A leucine in a loop, just ahead of a short stretch of strand, lies at the heart of this binding site on a CENP-V/GFA domain-containing protein from Halieaceae. The binder is a 72-residue minibinder with an N-terminal loop and two helices. All structures and binding effects described here are computed predictions, and none has been measured.

Target sequence: MSIRGQCRCGNLQLDWHCVDLSCTPRACQCDYCREHGTTWVSKSATRVEVRVHRPALHNVVRQGSGSADFHECAHCGQVLLVTATIDGVVYGALNAALLDNPAAPPARALDYAGQDAADKLARWQQNWCYPVCFAG

Starting binder: QPFDTRPYEAGSPLFRTLRNAIRNLVRNYRRYSREQRREARADLRELRRELRGNRAVQRLIDRALREVRRLD

Structure prediction before any mutation:
């Protein structure tokens, strides 16, 4: 069972191998996410397969504290997922608005007051999807 | 899928996004397999054709193609 997602034009696509349709999206408090209203969903130890059809239109941008890569489409402008590589494993969180999951619960705010960079990475390893695999 | 022909004027947000995507492609090109290199070059040429009327994009893509050819 998988949940599909894609950017508006279909350049960036993913399959999220997760059977739990009720995973709660979270509104990240970083400058980028607060400004754009982006909400992220993930579940630990769930595989994500990403397909890029037009690599010249696949933009990767580091934002916030500089620890994560945002995967944007240069054609339609949407951000499909964020990733971080930690000890050789690619972790990720997915843009909930771009997933085909009509049963998704409302997003909730995240409270990361006082966290440093090491705390952030440990939280990602604990909560984000992995592995994220890029094909193509 | 049909390509959205939104304008990529120099200085626009979409142009800057495209420029960064192409620069990342060039930086990663050394790590690509032979097949991935072929696909990357083909995609750059297709984009050049799709945006034929935009001189800034033409120059950007032509520069990228020259750079990746030197890495081959």
């Amino acid at each position: 069972m998988s949940i599909r997602g894609q950017c508006r034009c279909g350049n960036l696509q993913l399959d999220w191998h997760c059977v739990d349709l009720s995973c709660t999206p979270r509104a990240c408090q970083c400058d980028y996410c607060r400004e754009h209203g982006t909400t992220w969903v993930s579940k630990s130890a769930t595989r994500v397969e990403v397909r890029v059809h037009r690599p010249a239109l696949h933009n990767v941008v580091r934002q916030g504290s500089g620890s994560a890569d945002f995967h944007e489409c240069a054609h339609c402008g949407q951000v499909l997922l964020v990733t971080a590589t930690i000890d050789g494993v690619v972790y990720g969180a997915l843009n909930a608005a771009l997933l085909d999951n009509p049963a998704a619960p409302p997003a909730r705010a995240l409270d990361y007051a006082g966290q440093d960079a090491a705390d952030k990475l440990a939280r990602w390893q604990q909560n984000w999807c992995y592995p994220v695999c890029f094909a193509g | 899928q049909p390509f959205d022909t939104r304008p990529y004027e120099a200085g626009s947000p979409l142009f800057r996004t495209l420029r960064n995507a192409i620069r990342n492609l060039v930086r990663n090109y050394r790590r690509y397999s032979r097949e991935q290199r072929r696909e990357a070059r083909a995609d750059l040429r297709e984009l050049r054709r799709e945006l034929r009327g935009n001189r800034a994009v033409q120059r950007l893509i032509d520069r990228a193609l020259r750079e990746v050819r030197r890495l081959d």

That leucine is the target's Leu57, and the binder's Phe3, Ala21 and Leu47 pack against it. The binder's helix 1 also meets target Asn59 in the strand, while Asp43 and Glu50 in helix 2 form salt bridges with target Arg54. Each design is made from the running best and compared with it, beginning with the starting binder.

## Design 1: Ala21Thr

Problem: What does Ala21Thr, in the binder's helix 1, do to predicted affinity?

Solution: Predicted affinity is far lower, and the mutation is dropped. Ala21 rests against target Leu57 and Asn59, and its backbone hydrogen-bonds to Asn59. With threonine, the binder cannot be placed reliably. Such a close approach probably leaves no room for a branched side chain.

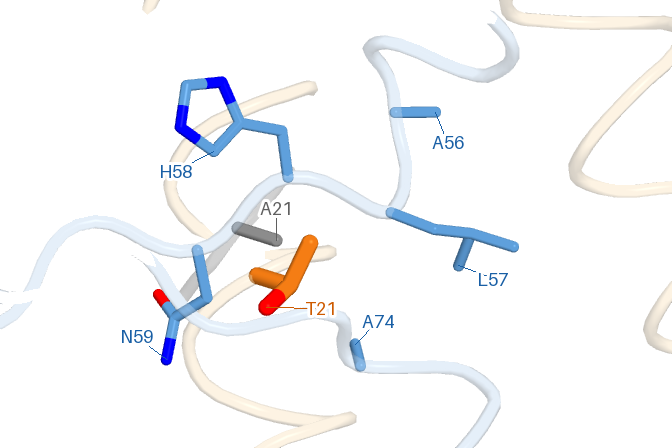
Ala21Thr, with the old side chain in gray, the new one in orange, and target residues including Leu57 and Asn59 in blue. The close-ups each come from a single predicted structure, whose polar contacts are dashed; the text counts only contacts that most of the models share.

## Design 2: Phe3Leu + Leu47Ile

Problem: How does the binder fare with Phe3Leu + Leu47Ile, in its loop and helix 2 respectively?

Solution: The pair is predicted to be tolerated, with no clear gain, and is not kept. Leu3 contacts target Leu57 and His75 as the phenylalanine does. Ile47 retains target Leu57 and adds Ala56, which binder Asp43 now packs against too. These hydrophobic replacements seem to do much the same job as the originals.

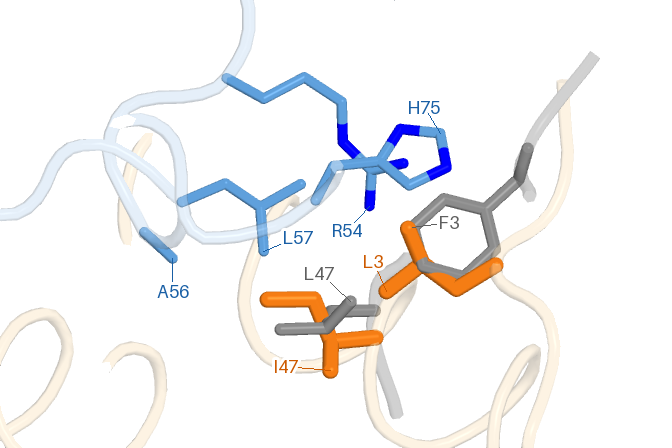
Phe3Leu + Leu47Ile beside target Arg54, Ala56, Leu57 and His75.

## Design 3: Thr17Phe

Problem: Thr17Phe puts an aromatic ring in helix 1. What follows?

Solution: The predicted effect is strongly negative, so threonine stays. Thr17 fits against target Asn59 and Ala74, whereas the variant has no convincing bound arrangement. The ring is likely too large for that space.

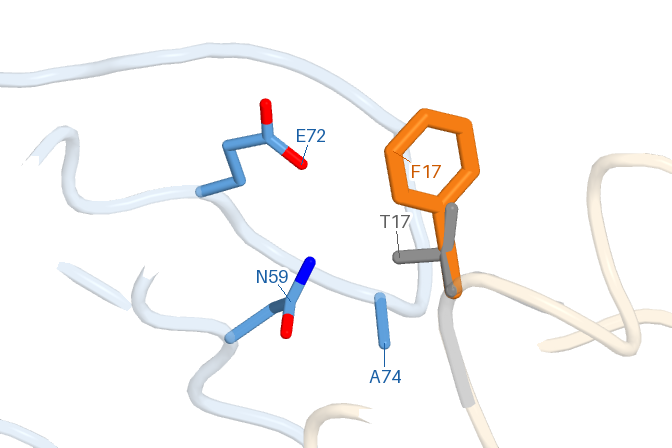
Thr17Phe overlaid on the earlier pose, with target Asn59, Glu72 and Ala74.

## Design 4: Leu47His

Problem: How does Leu47His, in helix 2, compare with the running best?

Solution: It scores far below and is discarded. Leu47 makes a hydrophobic contact with target Leu57, and with histidine the binder's position becomes uncertain. Since isoleucine is tolerated here in Design 2, the trouble may be a flat, polar ring facing an aliphatic partner.

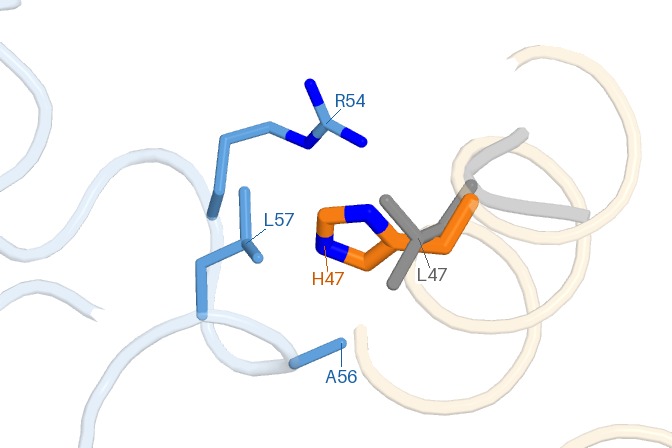
Leu47His placed on the earlier pose, near target Arg54, Ala56 and Leu57.

## Design 5: Leu44Lys

Problem: Leu44Lys adds a positive charge to helix 2. What is the predicted effect?

Solution: It is sharply negative, and leucine remains. Leu44 only grazes target Ala56, yet lysine leaves no dependable model of the complex. So light a contact hardly explains the loss. The leucine may support the binder's own fold, or a charge may be costly beside this nonpolar patch.

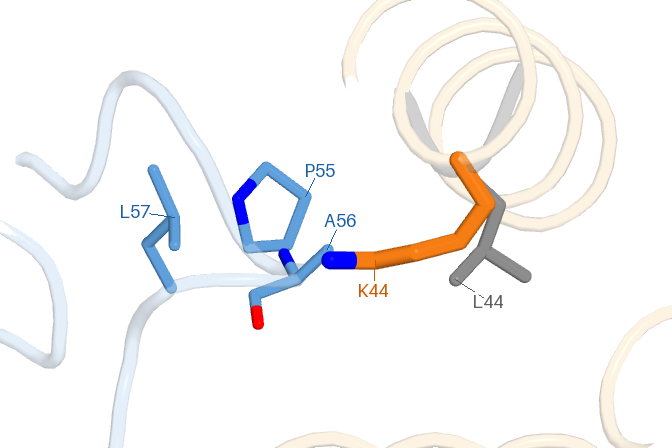
Leu44Lys superimposed on the earlier pose, with target Pro55, Ala56 and Leu57.

## Design 6: Asp43Pro

Problem: What happens when Asp43Pro replaces an acidic residue in helix 2?

Solution: The mutation is predicted to be highly damaging and is rejected. Asp43 packs against target Arg54 and Pro55, forms a salt bridge with Arg54, and hydrogen-bonds to the backbone of Ala56. No trustworthy pose emerges with proline, which can supply neither polar interaction and may also distort the helix.

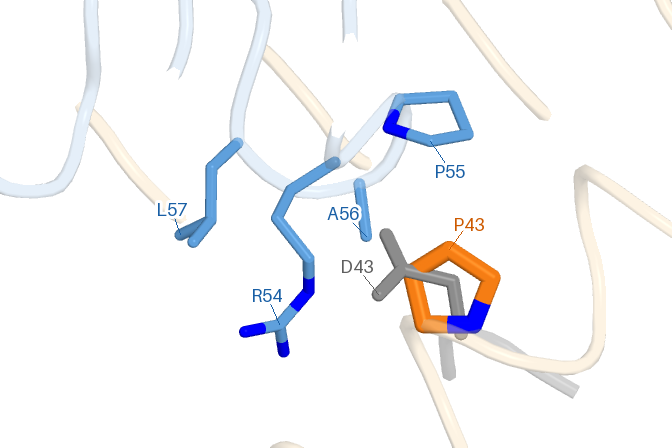
Asp43Pro overlaid on the earlier pose, beside target Arg54, Pro55, Ala56 and Leu57.

## Design 7: Ala21Gln

Problem: Ala21Gln brings a flexible, polar side chain to helix 1. Where does it score?

Solution: Far below the running best, so alanine is retained. The snug fit of Ala21 against target Leu57 and Asn59 gives way to an unresolved placement. Threonine and glutamine differ in shape but both exceed alanine in size, which suggests that space is the limit.

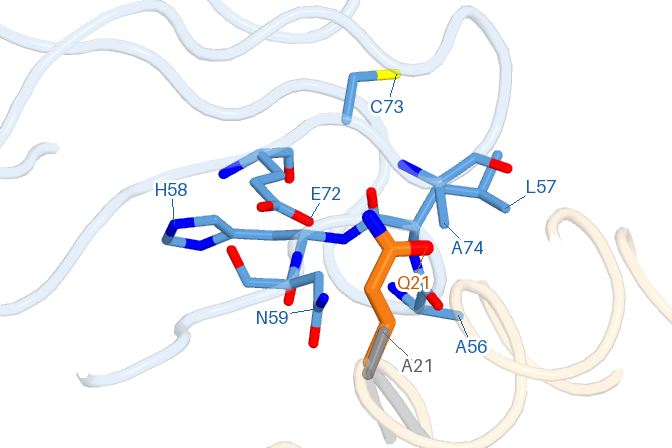
Ala21Gln set on the earlier pose, among target residues including Leu57, His58, Asn59 and Ala74.

## Design 8: Asp4Asn

Problem: Asp4Asn removes a negative charge from the binder's loop. Does predicted affinity move?

Solution: It is essentially unchanged, and the starting binder remains the running best. Neither residue makes a lasting contact with the target, so the charge alone appears to matter little.

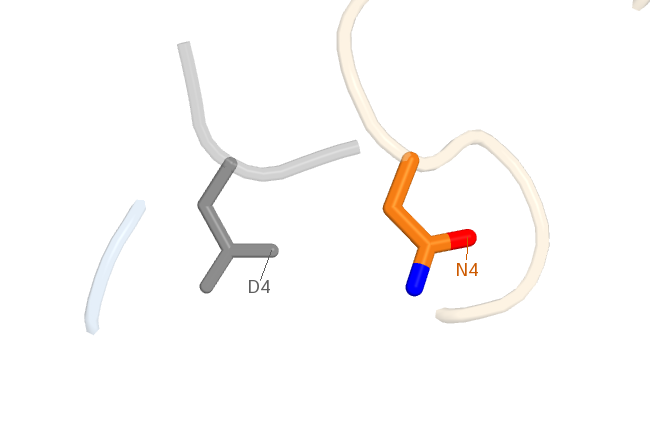
Asp4Asn, with the old binder laid onto the new pose and no target residue near enough to draw.

## Design 9: Asp4Phe

Problem: What does Asp4Phe, a large hydrophobic replacement at the same loop position, do?

Solution: It is predicted to be advantageous, and this design becomes the running best. Phe4, like the aspartate, has no persistent target contact, so the contacts do not explain the gain. Given the neutral result with asparagine, the ring may matter more than the lost charge, perhaps by changing how the loop settles.

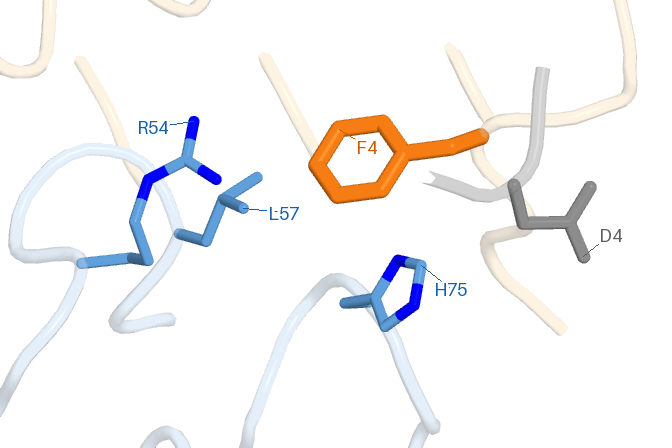
Asp4Phe, with the old binder laid onto the new pose, and target Arg54, Leu57 and His75.

## Design 10: Ala40Leu

Problem: With Phe4 in place, how does Ala40Leu in helix 2 fare?

Solution: Predicted affinity is much lower, and the mutation is left behind. Ala40 just brushes target Pro55, and the leucine variant has no well-defined docking. The longer side chain may crowd the proline and push the helix away, since a light contact need not mean spare room.

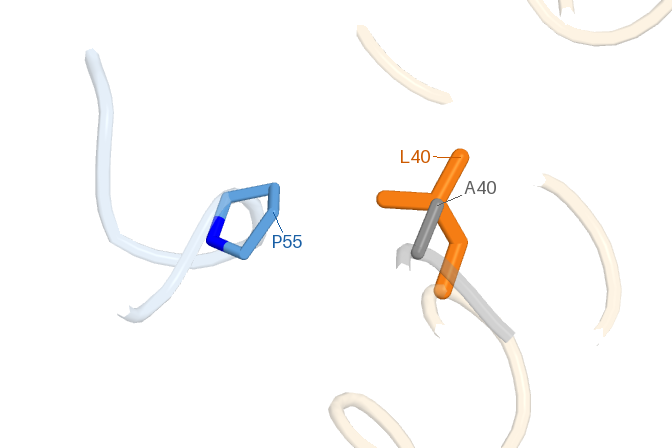
Ala40Leu next to target Pro55.

## Design 11: Asn20Phe

Problem: Asn20Phe trades an amide for an aromatic ring in helix 1. What is the result?

Solution: The design scores far below the running best and is set aside. Asn20 hydrogen-bonds to target Asn59 and to the backbone of Val60. A phenylalanine side chain can form neither bond, which plausibly explains why the modelled complex becomes unreliable.

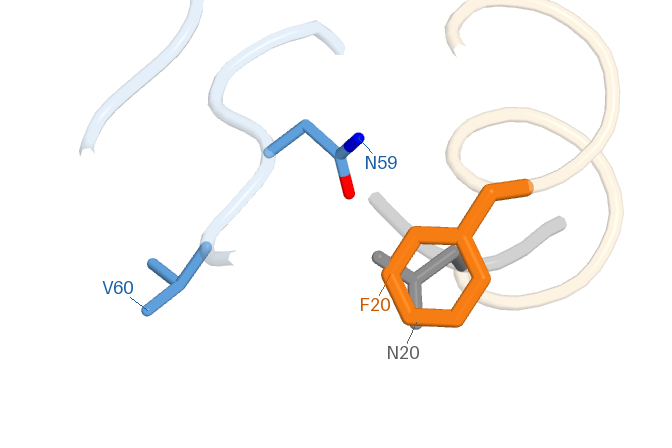
Asn20Phe beside target Asn59 and Val60.

## Design 12: Asn24Leu

Problem: What comes of Asn24Leu, a nonpolar replacement of similar size one turn along helix 1?

Solution: It is predicted to be severely damaging, so asparagine stays. Asn24 hydrogen-bonds to the backbone of target His58 and lies against Val60. With leucine, no clear binding mode is found. Leucine could in principle pack against valine, so the missing hydrogen bond is the likelier cause.

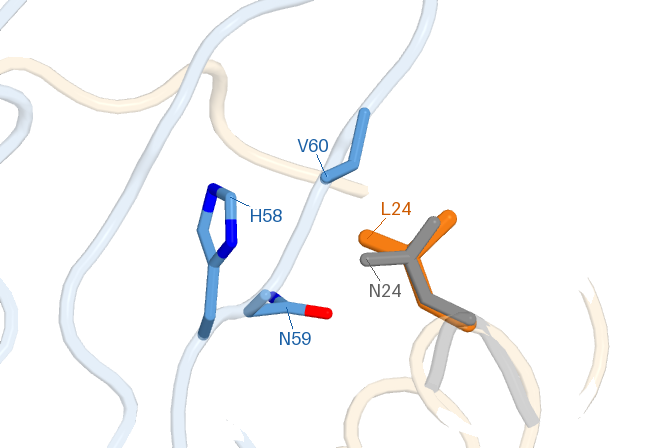
Asn24Leu overlaid on the earlier pose, along target His58, Asn59 and Val60.

## Design 13: Phe3Leu + Thr17Ser

Problem: Phe3Leu + Thr17Ser shrinks side chains in the loop and helix 1. How does the pair compare?

Solution: The predicted effect is positive, and both mutations join Phe4 in the running best. Phe3 only skims target His75 in the previous running best, whereas Leu3 packs against it. Ser17 touches target Asn59 and Ala74 more lightly than threonine does, and binder Asn24 gains a hydrogen bond to the backbone of target Val60. The smaller residues may let the binder settle against the strand, but neither can be credited alone.

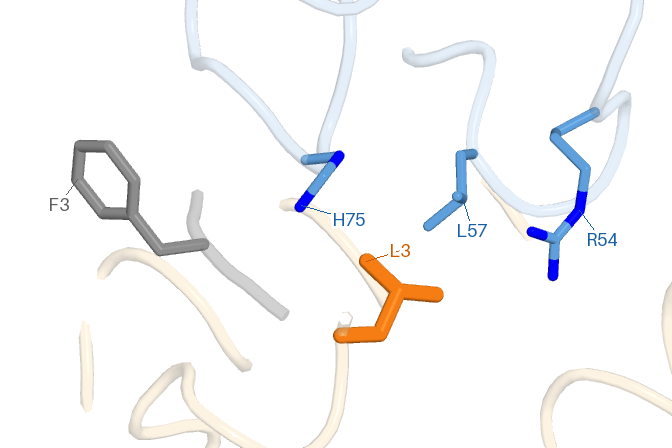
Phe3Leu, with the old binder laid onto the new pose, near target Arg54, Leu57 and His75.

## Design 14: Glu39Ile

Problem: Glu39Ile exchanges a charge for a branched hydrophobic group in helix 2. Which way does predicted affinity go?

Solution: Predicted affinity is higher, and Ile39 is carried forward. Glu39 has no stable contact with the target, while isoleucine packs against target Pro55. The proline ring offers a nonpolar surface, so the gain probably comes from extending the hydrophobic interface.

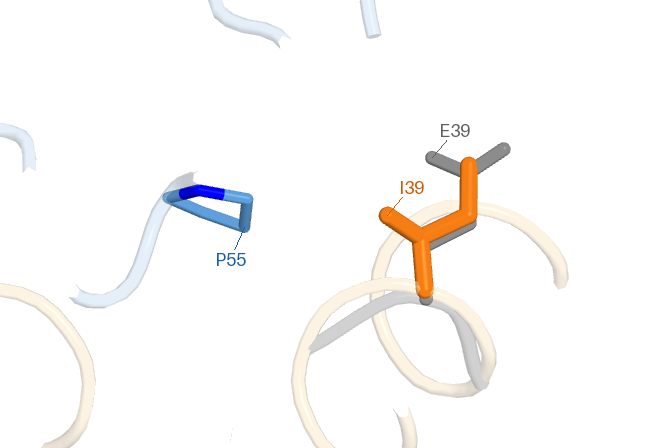
Glu39Ile beside target Pro55.

## Design 15: Asp43Trp

Problem: How does the updated running best respond to Asp43Trp in helix 2?

Solution: The predicted effect is large and negative, and aspartate is kept. Tryptophan cannot reproduce the salt bridge to target Arg54 and is unlikely to preserve the hydrogen bond to the Ala56 backbone. As with proline, the binder finds no secure position, which suggests that this spot needs a compact carboxylate.

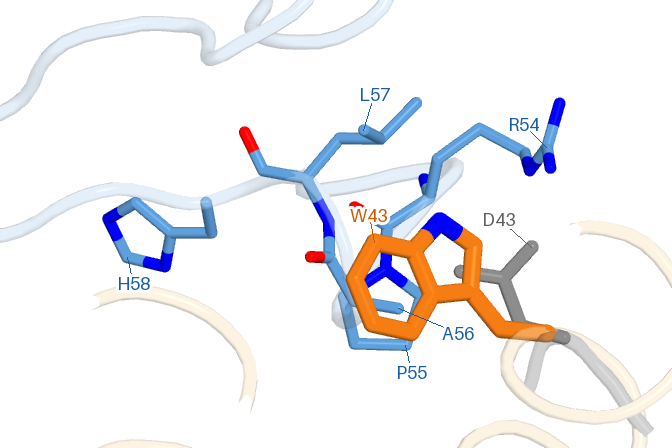
Asp43Trp placed on the earlier pose, with target residues including Arg54, Pro55 and Ala56.

## Design 16: Leu14Met + Leu47Met

Problem: Leu14Met + Leu47Met puts a methionine in each helix. What is the outcome?

Solution: This design scores far below the running best, and neither mutation is adopted. Leu14 lightly touches target Ala74 and His75, and Leu47 sits against target Leu57. The variant's pose is too uncertain to assign contacts. Flexible methionines may pack less firmly than branched leucines, but either mutation, or both, could be responsible.

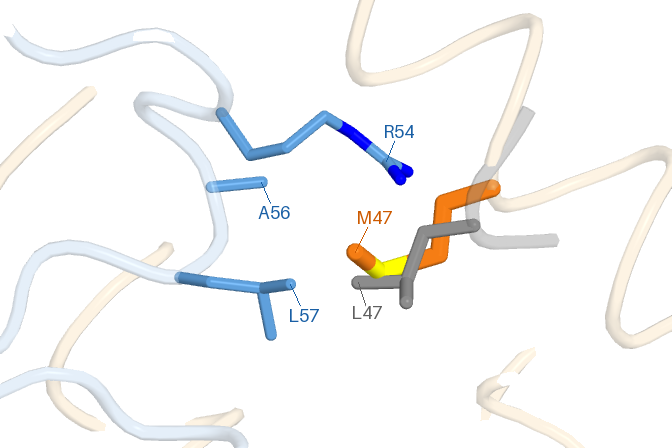
Leu47Met near target Arg54, Ala56 and Leu57.

## Design 17: Asn20Glu

Problem: Asn20Glu places a longer, acidic side chain in helix 1. How does it fare?

Solution: Predicted affinity is far lower, so Asn20 stays. Its hydrogen bonds to target Asn59 and the Val60 backbone give way to a faint contact between Glu20 and Asn59. Binder Ser17 gains a hydrogen bond to Asn59, but this does not compensate. Like phenylalanine, glutamate lacks a side-chain hydrogen-bond donor, so asparagine's short amide seems particularly suited to this strand.

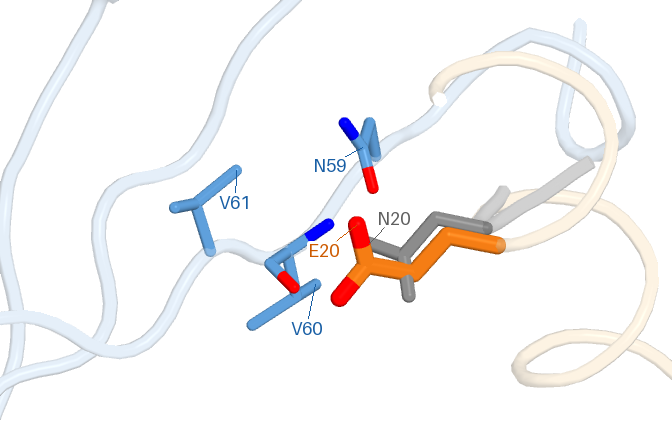
Asn20Glu alongside target Asn59, Val60 and Val61.

## What this target wants

The overall best is Design 14, which carries Phe3Leu + Asp4Phe + Thr17Ser + Glu39Ile. It scores far above the starting binder, and its interface is predicted with confidence.

Final binder: QPLFTRPYEAGSPLFRSLRNAIRNLVRNYRRYSREQRRIARADLRELRRELRGNRAVQRLIDRALREVRRLD

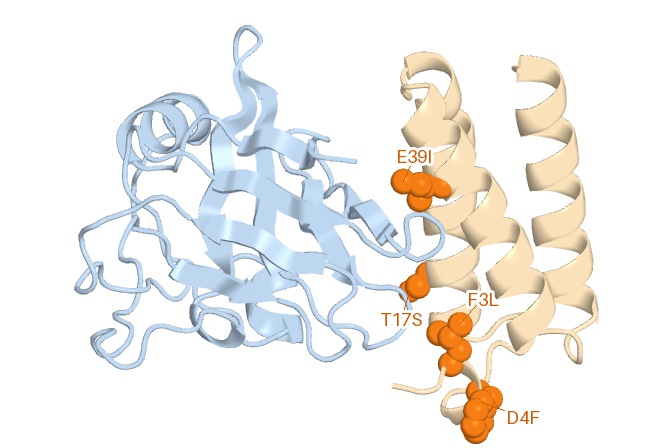
The whole final complex, with the target in pale blue, the binder in pale orange, and side chains that differ from the start as orange spheres.

The predictions favor nonpolar side chains over the target's Pro55, Ala56 and Leu57. Binder Leu3, Ala21 and Leu47 gather around Leu57, while Leu25, Ile39 and Leu44 cover the proline and alanine. A branched aliphatic residue appears to suit binder position 47, and isoleucine is preferred to glutamate at 39.

Around this patch, they favor well-matched polar groups. Binder Asp43 and Glu50 pair with target Arg54, and Asp43 also bonds to the loop's backbone. Asparagines at binder positions 20 and 24 suit the target strand from His58 to Val60. In the binder's loop, Tyr8 hydrogen-bonds to the backbone of target Ala74 and the Pro2 backbone to target His75, although neither position is varied. Phenylalanine is favored at 4 for reasons the contacts leave open.

Finally, the predictions favor small binder residues where the approach seems tight: alanine at 21 and 40, and serine or threonine at 17. They argue against adding bulk at those positions, putting polar or charged residues at 44 or 47, and giving up Asp43 or the amides at 20 and 24.